# A minibinder against an Acidihalobacter NERD domain-containing protein

The starting design is a 64-residue minibinder that sits edge to edge with a strand of its target, a NERD domain-containing protein from Acidihalobacter.

Target sequence: MYRKHYAPWFGNLATMTACLFAGTLMLAEWSLGNTSEMTPVYGGALLLVAWYAYRQYVRRAYGKVVERRAQRALKRAAAHTHWQARFNVPCASGGDIDALLIGADGRRVSVEIKSWSGLRVARGQLVKLNGKPPFGDPIGQALREGQSTGAWPLLWLPAAGRRGRFTYRGVMIVMGDASYLMQVLGRY

Starting binder: MLRIRARRLYALGEDENGEYWIEYEDRDGKRQTLYLDREGAKAVIANFESQGVPVSPVTLFFLR

Predicted starting complex, target first:
């Protein structure tokens, strides 16, 4: 059964398609003078639902596209180093760890990939570049994944606009492309 | 050597100019930020360890 990764996306696509079609037809019938005065209200409402469903689909798909691209780029970058990269590693707490890097000395780094454009620390709090806290608990997630694999937790933002690195509550945060991540790890 | 009294280390990072910054909680529970060169940051973190302030192995390797 292949529904675990993609099933929510198809629901939004189906909703978008149905509402776009029905809404367009209702507005076309209204423009031809064949319908009641309520027809454009219902047609317009359907098109707004279609737009909302489209926005939800794009948001969900973007994160997965960034993650897959990042994993492929990391595989290529790590191939030129002493780090072995394993991807989508099962986690004892449930779910998958996006990447696990294993060094020649046996050191392990668990990598959680996020599509965000950046993170910073403001007054002791981890925030996105817009000043709002990141969704969920990314530090707690990274710590749990590191603990379950005996690995050092790392949070990687490959889509970030500026390179940067810092530690926050025992998690290393790296913003930049895969070559930058391997440069950071090579210092260690 | 500066003696900095702390209860908890929140974050340690390197800015674009190569200067380090440390965010920590002082003994009064207030959040403080220091800006230091690399050797100053190492000294402050070593001082935190001597006080019993928890410092992650990840943070120690960040400074290596």
């Amino acid at each position: 059964m292949y529904r675990k990764h993609y099933a929510p996306w198809f629901g939004n696509l189906a909703t978008m398609t149905a509402c776009l079609f029905a809404g367009t037809l209702m507005l076309a019938e209204w423009s031809l003078g064949n319908t009641s005065e309520m027809t454009p209200v219902y047609g317009g409402a359907l098109l707004l639902v279609a737009w909302y469903a489209y926005r939800q689909y794009v948001r969900r798909a973007y994160g997965k596209v960034v993650e897959r691209r990042a994993q492929r780029a990391l595989k290529r970058a790590a191939a030129h180093t002493h780090w072995q990269a394993r991807f989508n590693v099962p986690c004892a707490s449930g779910g998958d760890i996006d990447a696990l890097l294993i060094g020649a000395d046996g050191r392990r780094v668990s990598v959680e990939i996020k599509s965000w454009s950046g993170l910073r620390v403001a007054r002791g709090q981890l925030v996105k570049l817009n000043g709002k806290p990141p969704f969920g608990d990314p530090i707690g997630q990274a710590l749990r994944e590191g603990q379950s694999t005996g690995a050092w937790p790392l949070l990687w933002l490959p889509a970030a606009g500026r390179r940067g690195r810092f530690t926050y509550r025992g998690v290393m945060i790296v913003m930049g492309d895969a070559s930058y991540l391997m440069q950071v790890l090579g210092r260690y | 050597m500066l003696r900095i009294r702390a209860r908890r280390l929140y974050a340690l990072g390197e800015d674009e100019n190569g200067e380090y910054w440390i965010e920590y909680e002082d003994r009064d529970g207030k959040r403080q930020t220091l800006y230091l060169d690399r050797e100053g940051a190492k000294a402050v973190i070593a001082n935190f360890e001597s006080q019993g302030v928890p410092v992650s192995p990840v943070t120690l390797f960040f400074l290596r």

The binder's first strand pairs with the target backbone through Y10 and L12, while its E14 forms salt bridges with target R165 and R187. Its second strand lies by target V121 and F166, and its second helix rests on target W152, M172 and Y188. All structures and effects described here are model predictions, untested by experiment. Each round changes the reference, meaning the best binder so far.

## The second strand and the loop before helix 2

In round 1, the W21→M, E23→L form of the binder is predicted to grip the target about as tightly as the start. Methionine keeps tryptophan's contact with target V121 but loses F166. Leucine touches target G124 but cannot hydrogen bond to its backbone as glutamate does; binder R31 picks up that bond, perhaps compensating. The reference stays.

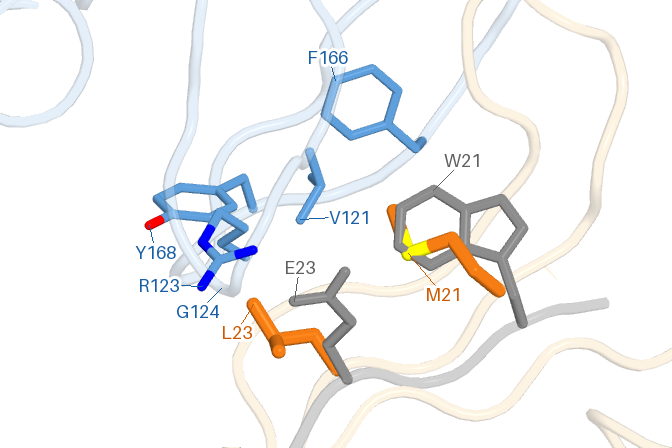
E23→L and W21→M near target V121, G124 and F166, with old side chains gray, new ones orange and target residues blue. In every panel, a dashed line is a polar contact in that particular model; the text counts only contacts that most of the models share.

Round 2 brings L9→F and S56→D, and honestly, this mutant looks like an improvement in the model. On strand 1, F9 just grazes target T167, where leucine has no lasting contact. In the loop, D56 settles against target G170, which serine only brushes. These small gains do not tell us which change matters, but both enter the reference.

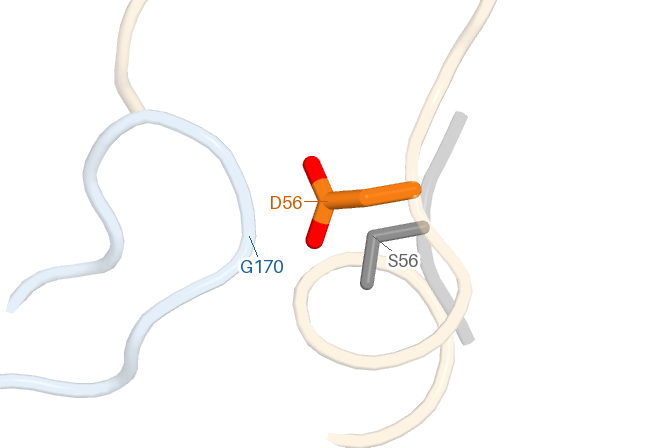
S56→D beside target G170.

## Strand 1 and helix 2

In round 3, L12→G, E16→D, D56→Y and F61→L make the binder a far weaker predicted partner, with no reliable placement on the target. In the reference, L12 pairs with target T167, E16 forms a salt bridge with R162, D56 touches G170, and F61 covers R107, W152, M172 and Y188. Glycine may loosen the strand and leucine may underfill the helix site, but the effects cannot be separated.

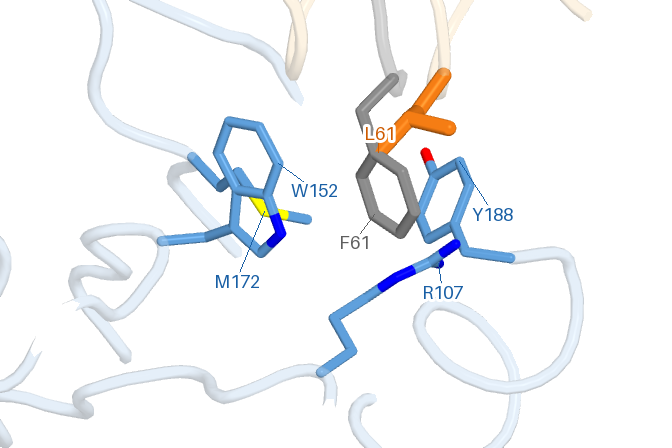
F61→L among target R107, W152, M172 and Y188.

Round 4's D56→E and F62→I probably impair binding, the model says, and leave the docking uncertain. Glutamate keeps the charge beside target G170 but adds length. F62 lies across target R165, F166, T167 and M172, and a short, branched isoleucine may cover that surface poorly. The reference is unchanged.

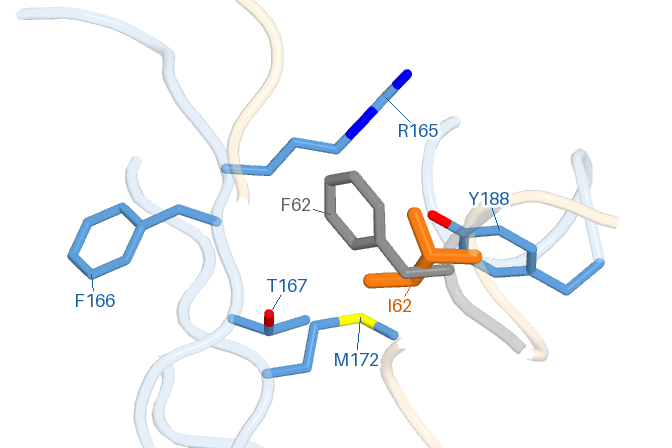
F62→I against target R165, F166, T167, M172 and Y188.

The L12→F, G13→Q, E16→H, V58→L form in round 5 is predicted to grip far less tightly, and no dependable complex emerges. Histidine gives up the negative charge facing target R162, while both changes on strand 1 add bulk along the pairing edge, where G13 skims R165 and F166. V58 already nestles against target W152, G170 and M172, so leucine may be too large there.

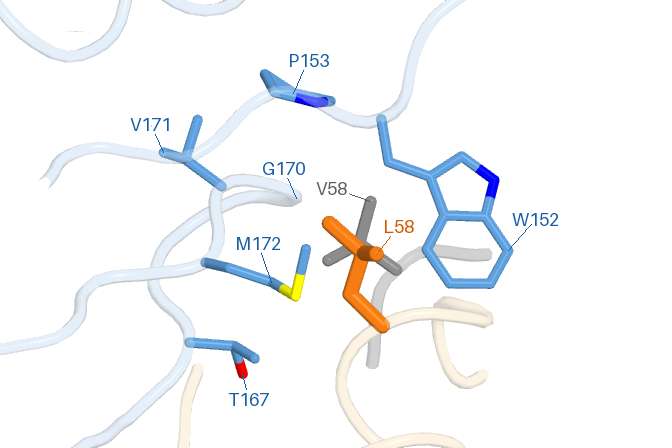
V58→L near target W152, T167, G170 and M172.

Round 6's mutant, with A11→L, E14→Q, P57→V and R64→L, looks like a large step backward in the prediction, without a settled binding mode. Removing R64 should ease repulsion from target R107. However, glutamine cannot keep E14's salt bridges to R165 and R187, leucine may crowd A11's place against V121 and Y168, and valine replaces the proline resting on W152.

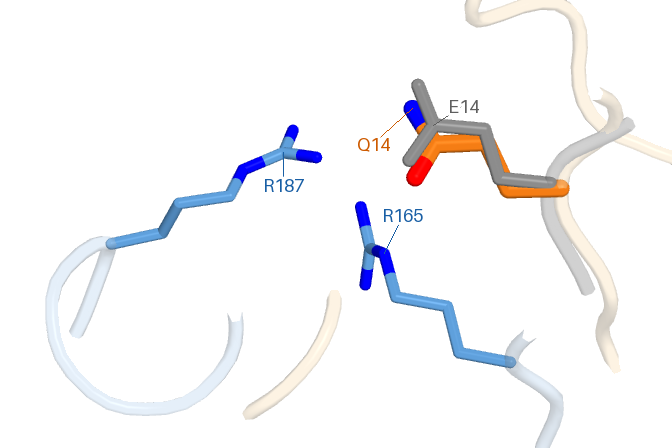
E14→Q beside target R165 and R187, with the variant laid onto the earlier design's pose.

With A11→K, E14→D, E23→D and F61→I in round 7, the binder is expected to bind far worse, and its position becomes uncertain. Both acids keep their charge but shorten, perhaps too much for position 14 to reach the target arginines or 23 to reach the G124 backbone. Lysine brings a charge to the nonpolar site by V121, and isoleucine replaces the ring lying on W152 and Y188.

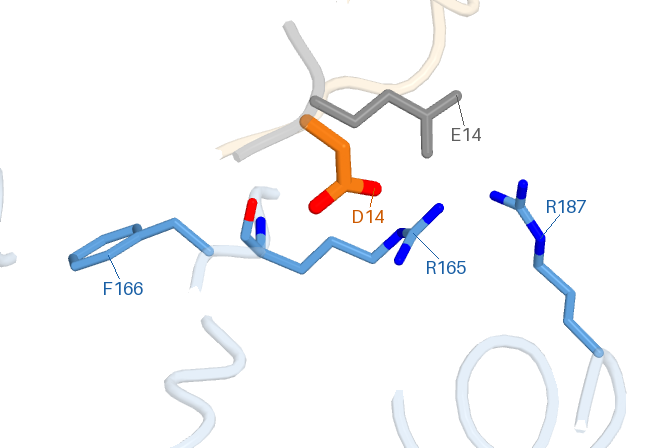
E14→D near target R165, F166 and R187, overlaid on the earlier design's pose.

In round 8, L12→R and F62→W probably weaken binding, and the model cannot place the variant with confidence. L12 bonds to target T167 through its backbone, which arginine could also do, but the new charge arrives near an arginine-rich surface. Tryptophan may overfill phenylalanine's space between target R165 and M172. Neither change is kept.

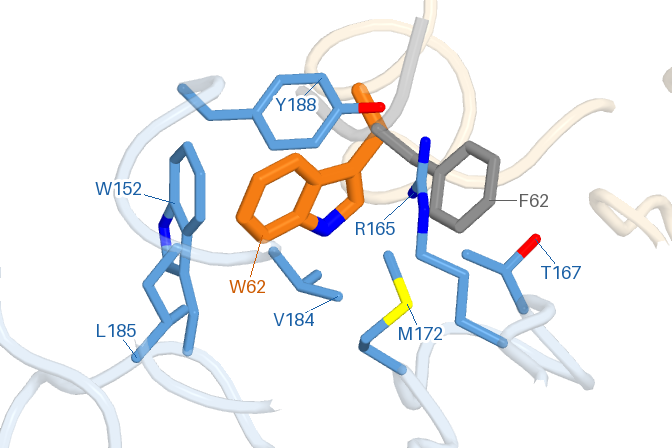
F62→W among target W152, R165, T167, M172 and Y188.

Round 9's R5→P, V58→A, F61→R, F62→M form is predicted to grip far more tightly, and it becomes the reference. A58 leaves target W152 and M172 and sits against T167 and G170. R61 keeps phenylalanine's packing on W152 and Y188, drops R107 and M172, and adds a hydrogen bond to Y188; arginine suits aromatic neighbors because its flat tip can both stack and donate hydrogen bonds. M62 still covers R165, T167 and M172, though the F166 contact and the backbone bond to Y188 go. Loop position 5 makes no lasting contact before or after.

Elsewhere, binder E16 gains target R163, while A11 loses Y168, W21 loses V121 and E23 loses its bond to G124. I suspect that a smaller residue at 58 and flexible ones at 61 and 62 let the helix seat better, but no single change can take the credit.

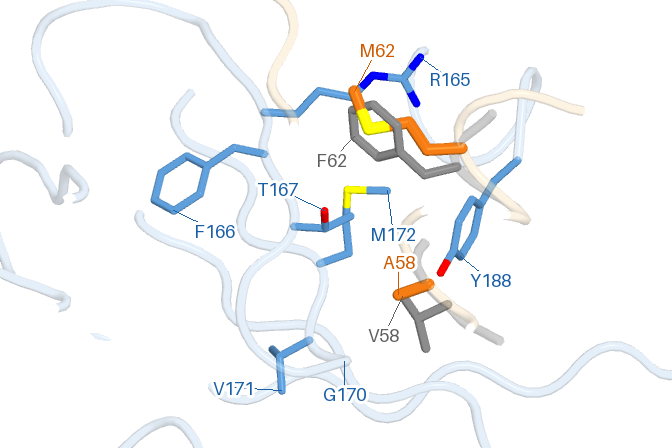
F62→M and V58→A against target R165, T167, G170 and M172.

Round 10 tries D56→K and R61→S, which honestly looks like a big setback in the model, with no trustworthy docking. Lysine reverses the charge beside target G170, and serine is probably too short to reproduce arginine's packing on W152 and its bond to Y188. Both changes are dropped.

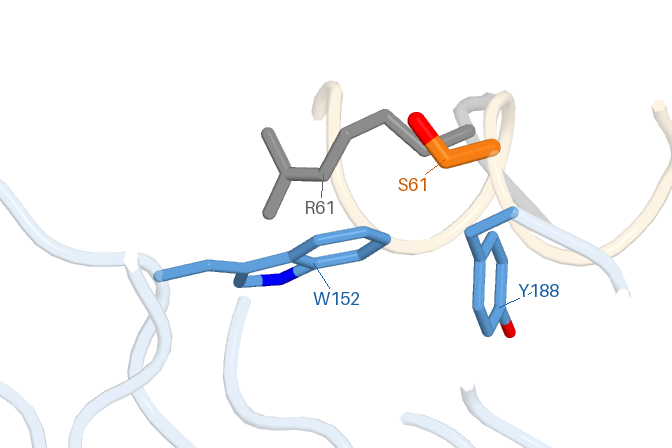
R61→S facing target W152 and Y188.

## The helix and the neighboring strands

In round 11, W21→D, D56→P, R61→K and R64→Q make predicted binding far worse and leave the complex ill defined. Aspartate replaces the tryptophan on target F166, and proline constrains the loop by G170. Lysine retains the charge at 61 but lacks arginine's flat tip. R64 only grazes target W152, so it seems a less likely cause.

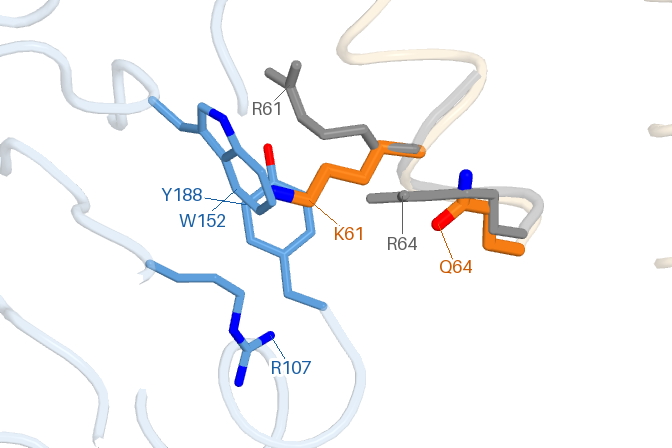
R61→K and R64→Q near target R107, W152 and Y188, superposed on the earlier design's pose.

Round 12's L12→N, W21→Q, E23→A and R61→Q probably impair binding severely, with no convincing modelled arrangement. The changes on strand 2 shrink the side chains covering target F166 and V121, and asparagine is a poorer strand former than leucine opposite T167. Glutamine at 61 can hydrogen bond, but offers W152 and Y188 less reach and no charge. The reference stands.

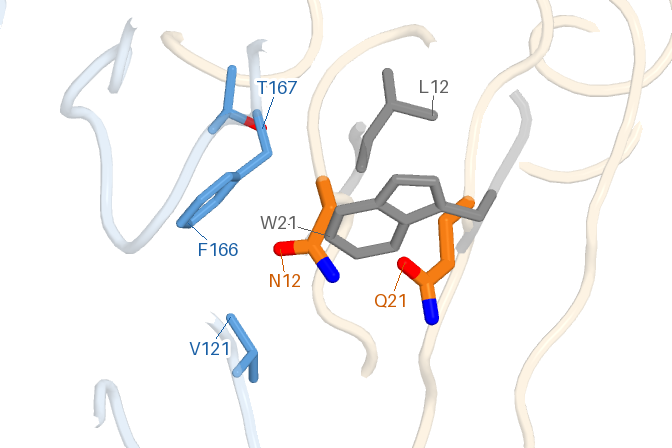
L12→N and W21→Q near target V121, F166 and T167, shown on the earlier design's pose.

The R31→K, L36→T form in round 13, altered twice on strand 3, is predicted to grip more tightly and takes over as the reference. K31 leans on target R123 just as arginine does, and position 36 has no persistent contact either way. Binder E16 gains packing on target R162 and W21 regains V121. The contacts at the changed sites do not explain the gain, which may be indirect.

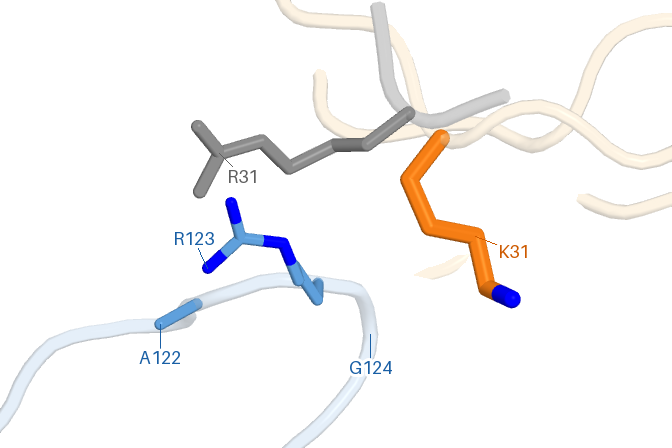
R31→K beside target A122, R123 and G124.

## The pairing edge and its flanks

In round 14, the R8→F, L12→N, T59→Q, R64→T mutant looks like a major predicted loss, with no clear binding mode. Phenylalanine removes a like charge near target R169, and R64 has no stable contact to give up. The likelier causes are L12 and T59, which both hydrogen bond to target T167: asparagine may unsettle the strand, and glutamine may overshoot threonine's bond.

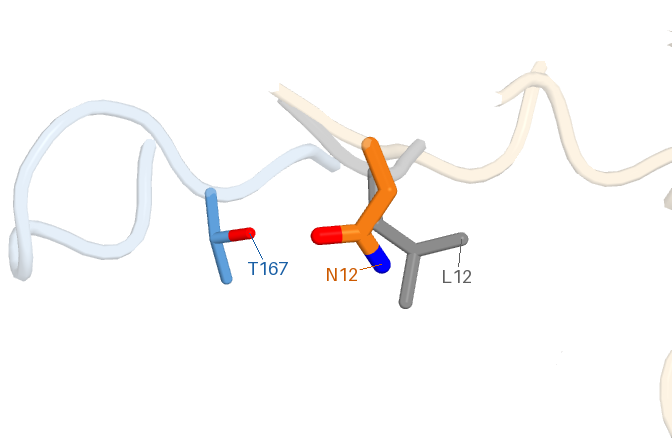
L12→N opposite target T167, with the variant placed on the earlier design's pose.

With Y10→K and T59→I in round 15, the binder is expected to bind much worse, and the model finds no secure fit. Y10 lies on target G124, and lysine trades that ring for a positive charge near R123 and R169. Isoleucine keeps threonine's branching but lacks the hydroxyl for bonding to T167. Either could be responsible, and neither is kept.

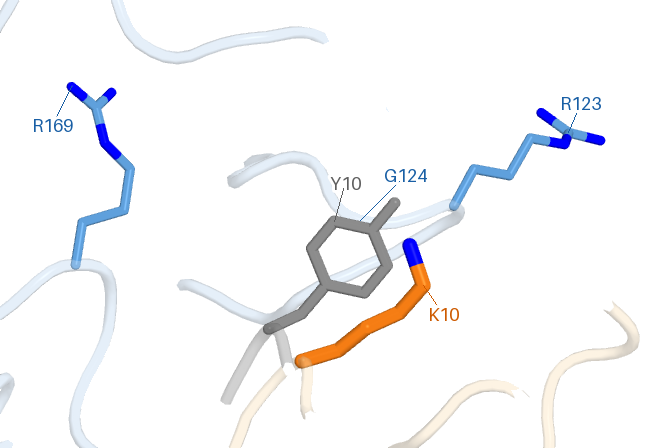
Y10→K near target R123, G124 and R169.

Round 16's E16→D and A58→S probably reduce binding, although this complex is modelled well enough to read. S58 keeps alanine's contact with target G170 and adds hydrogen bonds to the G170 backbone and Y188. D16 retains the salt bridge to R162, but loses glutamate's packing on R162 and R163 and its backbone bond to R163. The shorter acid may cost more than serine gains, or burying a hydroxyl may itself be costly.

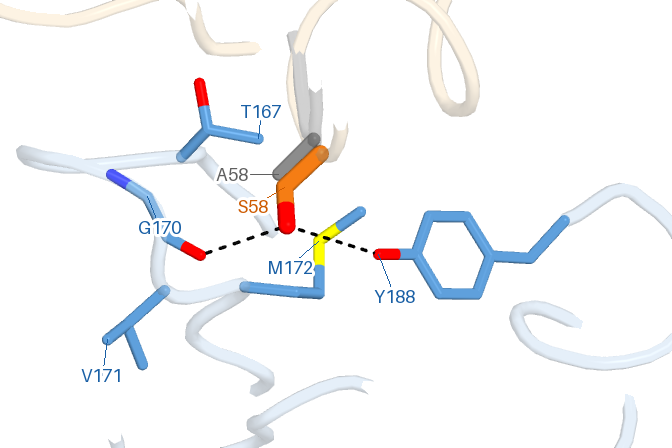
A58→S near target T167, G170 and Y188.

## The complex as a whole

The best design is the one from round 13, carrying R5→P, L9→F, R31→K, L36→T, S56→D, V58→A, F61→R and F62→M. It is predicted to bind far better than the start, with a confidently modelled interface.

Final binder: MLRIPARRFYALGEDENGEYWIEYEDRDGKKQTLYTDREGAKAVIANFESQGVPVDPATLRMLR

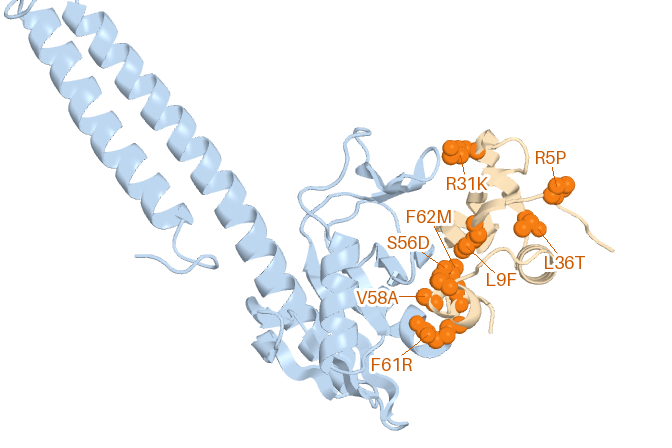
The final complex, with the target pale blue, the binder pale orange and side chains that differ from the start as orange spheres.

The predictions favor a binder that pairs with the target's R163 to T167 stretch through the backbones of positions 12, 14 and 16. They favor leucine at 12 and glutamates at 14 and 16, long enough to engage target R165, R187 and R162. Beside that edge, Y10 covers target G124, while a small A11 and a bulky W21 meet V121. Position 21 seems to tolerate methionine too.

Along helix 2 and its approach, the preferred set is aspartate at 56 and alanine at 58 against target G170, threonine at 59 bonding to T167, arginine at 61 on W152 and Y188, and flexible methionine at 62 over M172.

The models argue against shortening or neutralizing the strand-edge glutamates, replacing L12, T59 or R61, enlarging 11 or 58, and putting a positive charge at 10, 11, 12 or 56. Since every round combines changes, these preferences are inferences from groups of substitutions.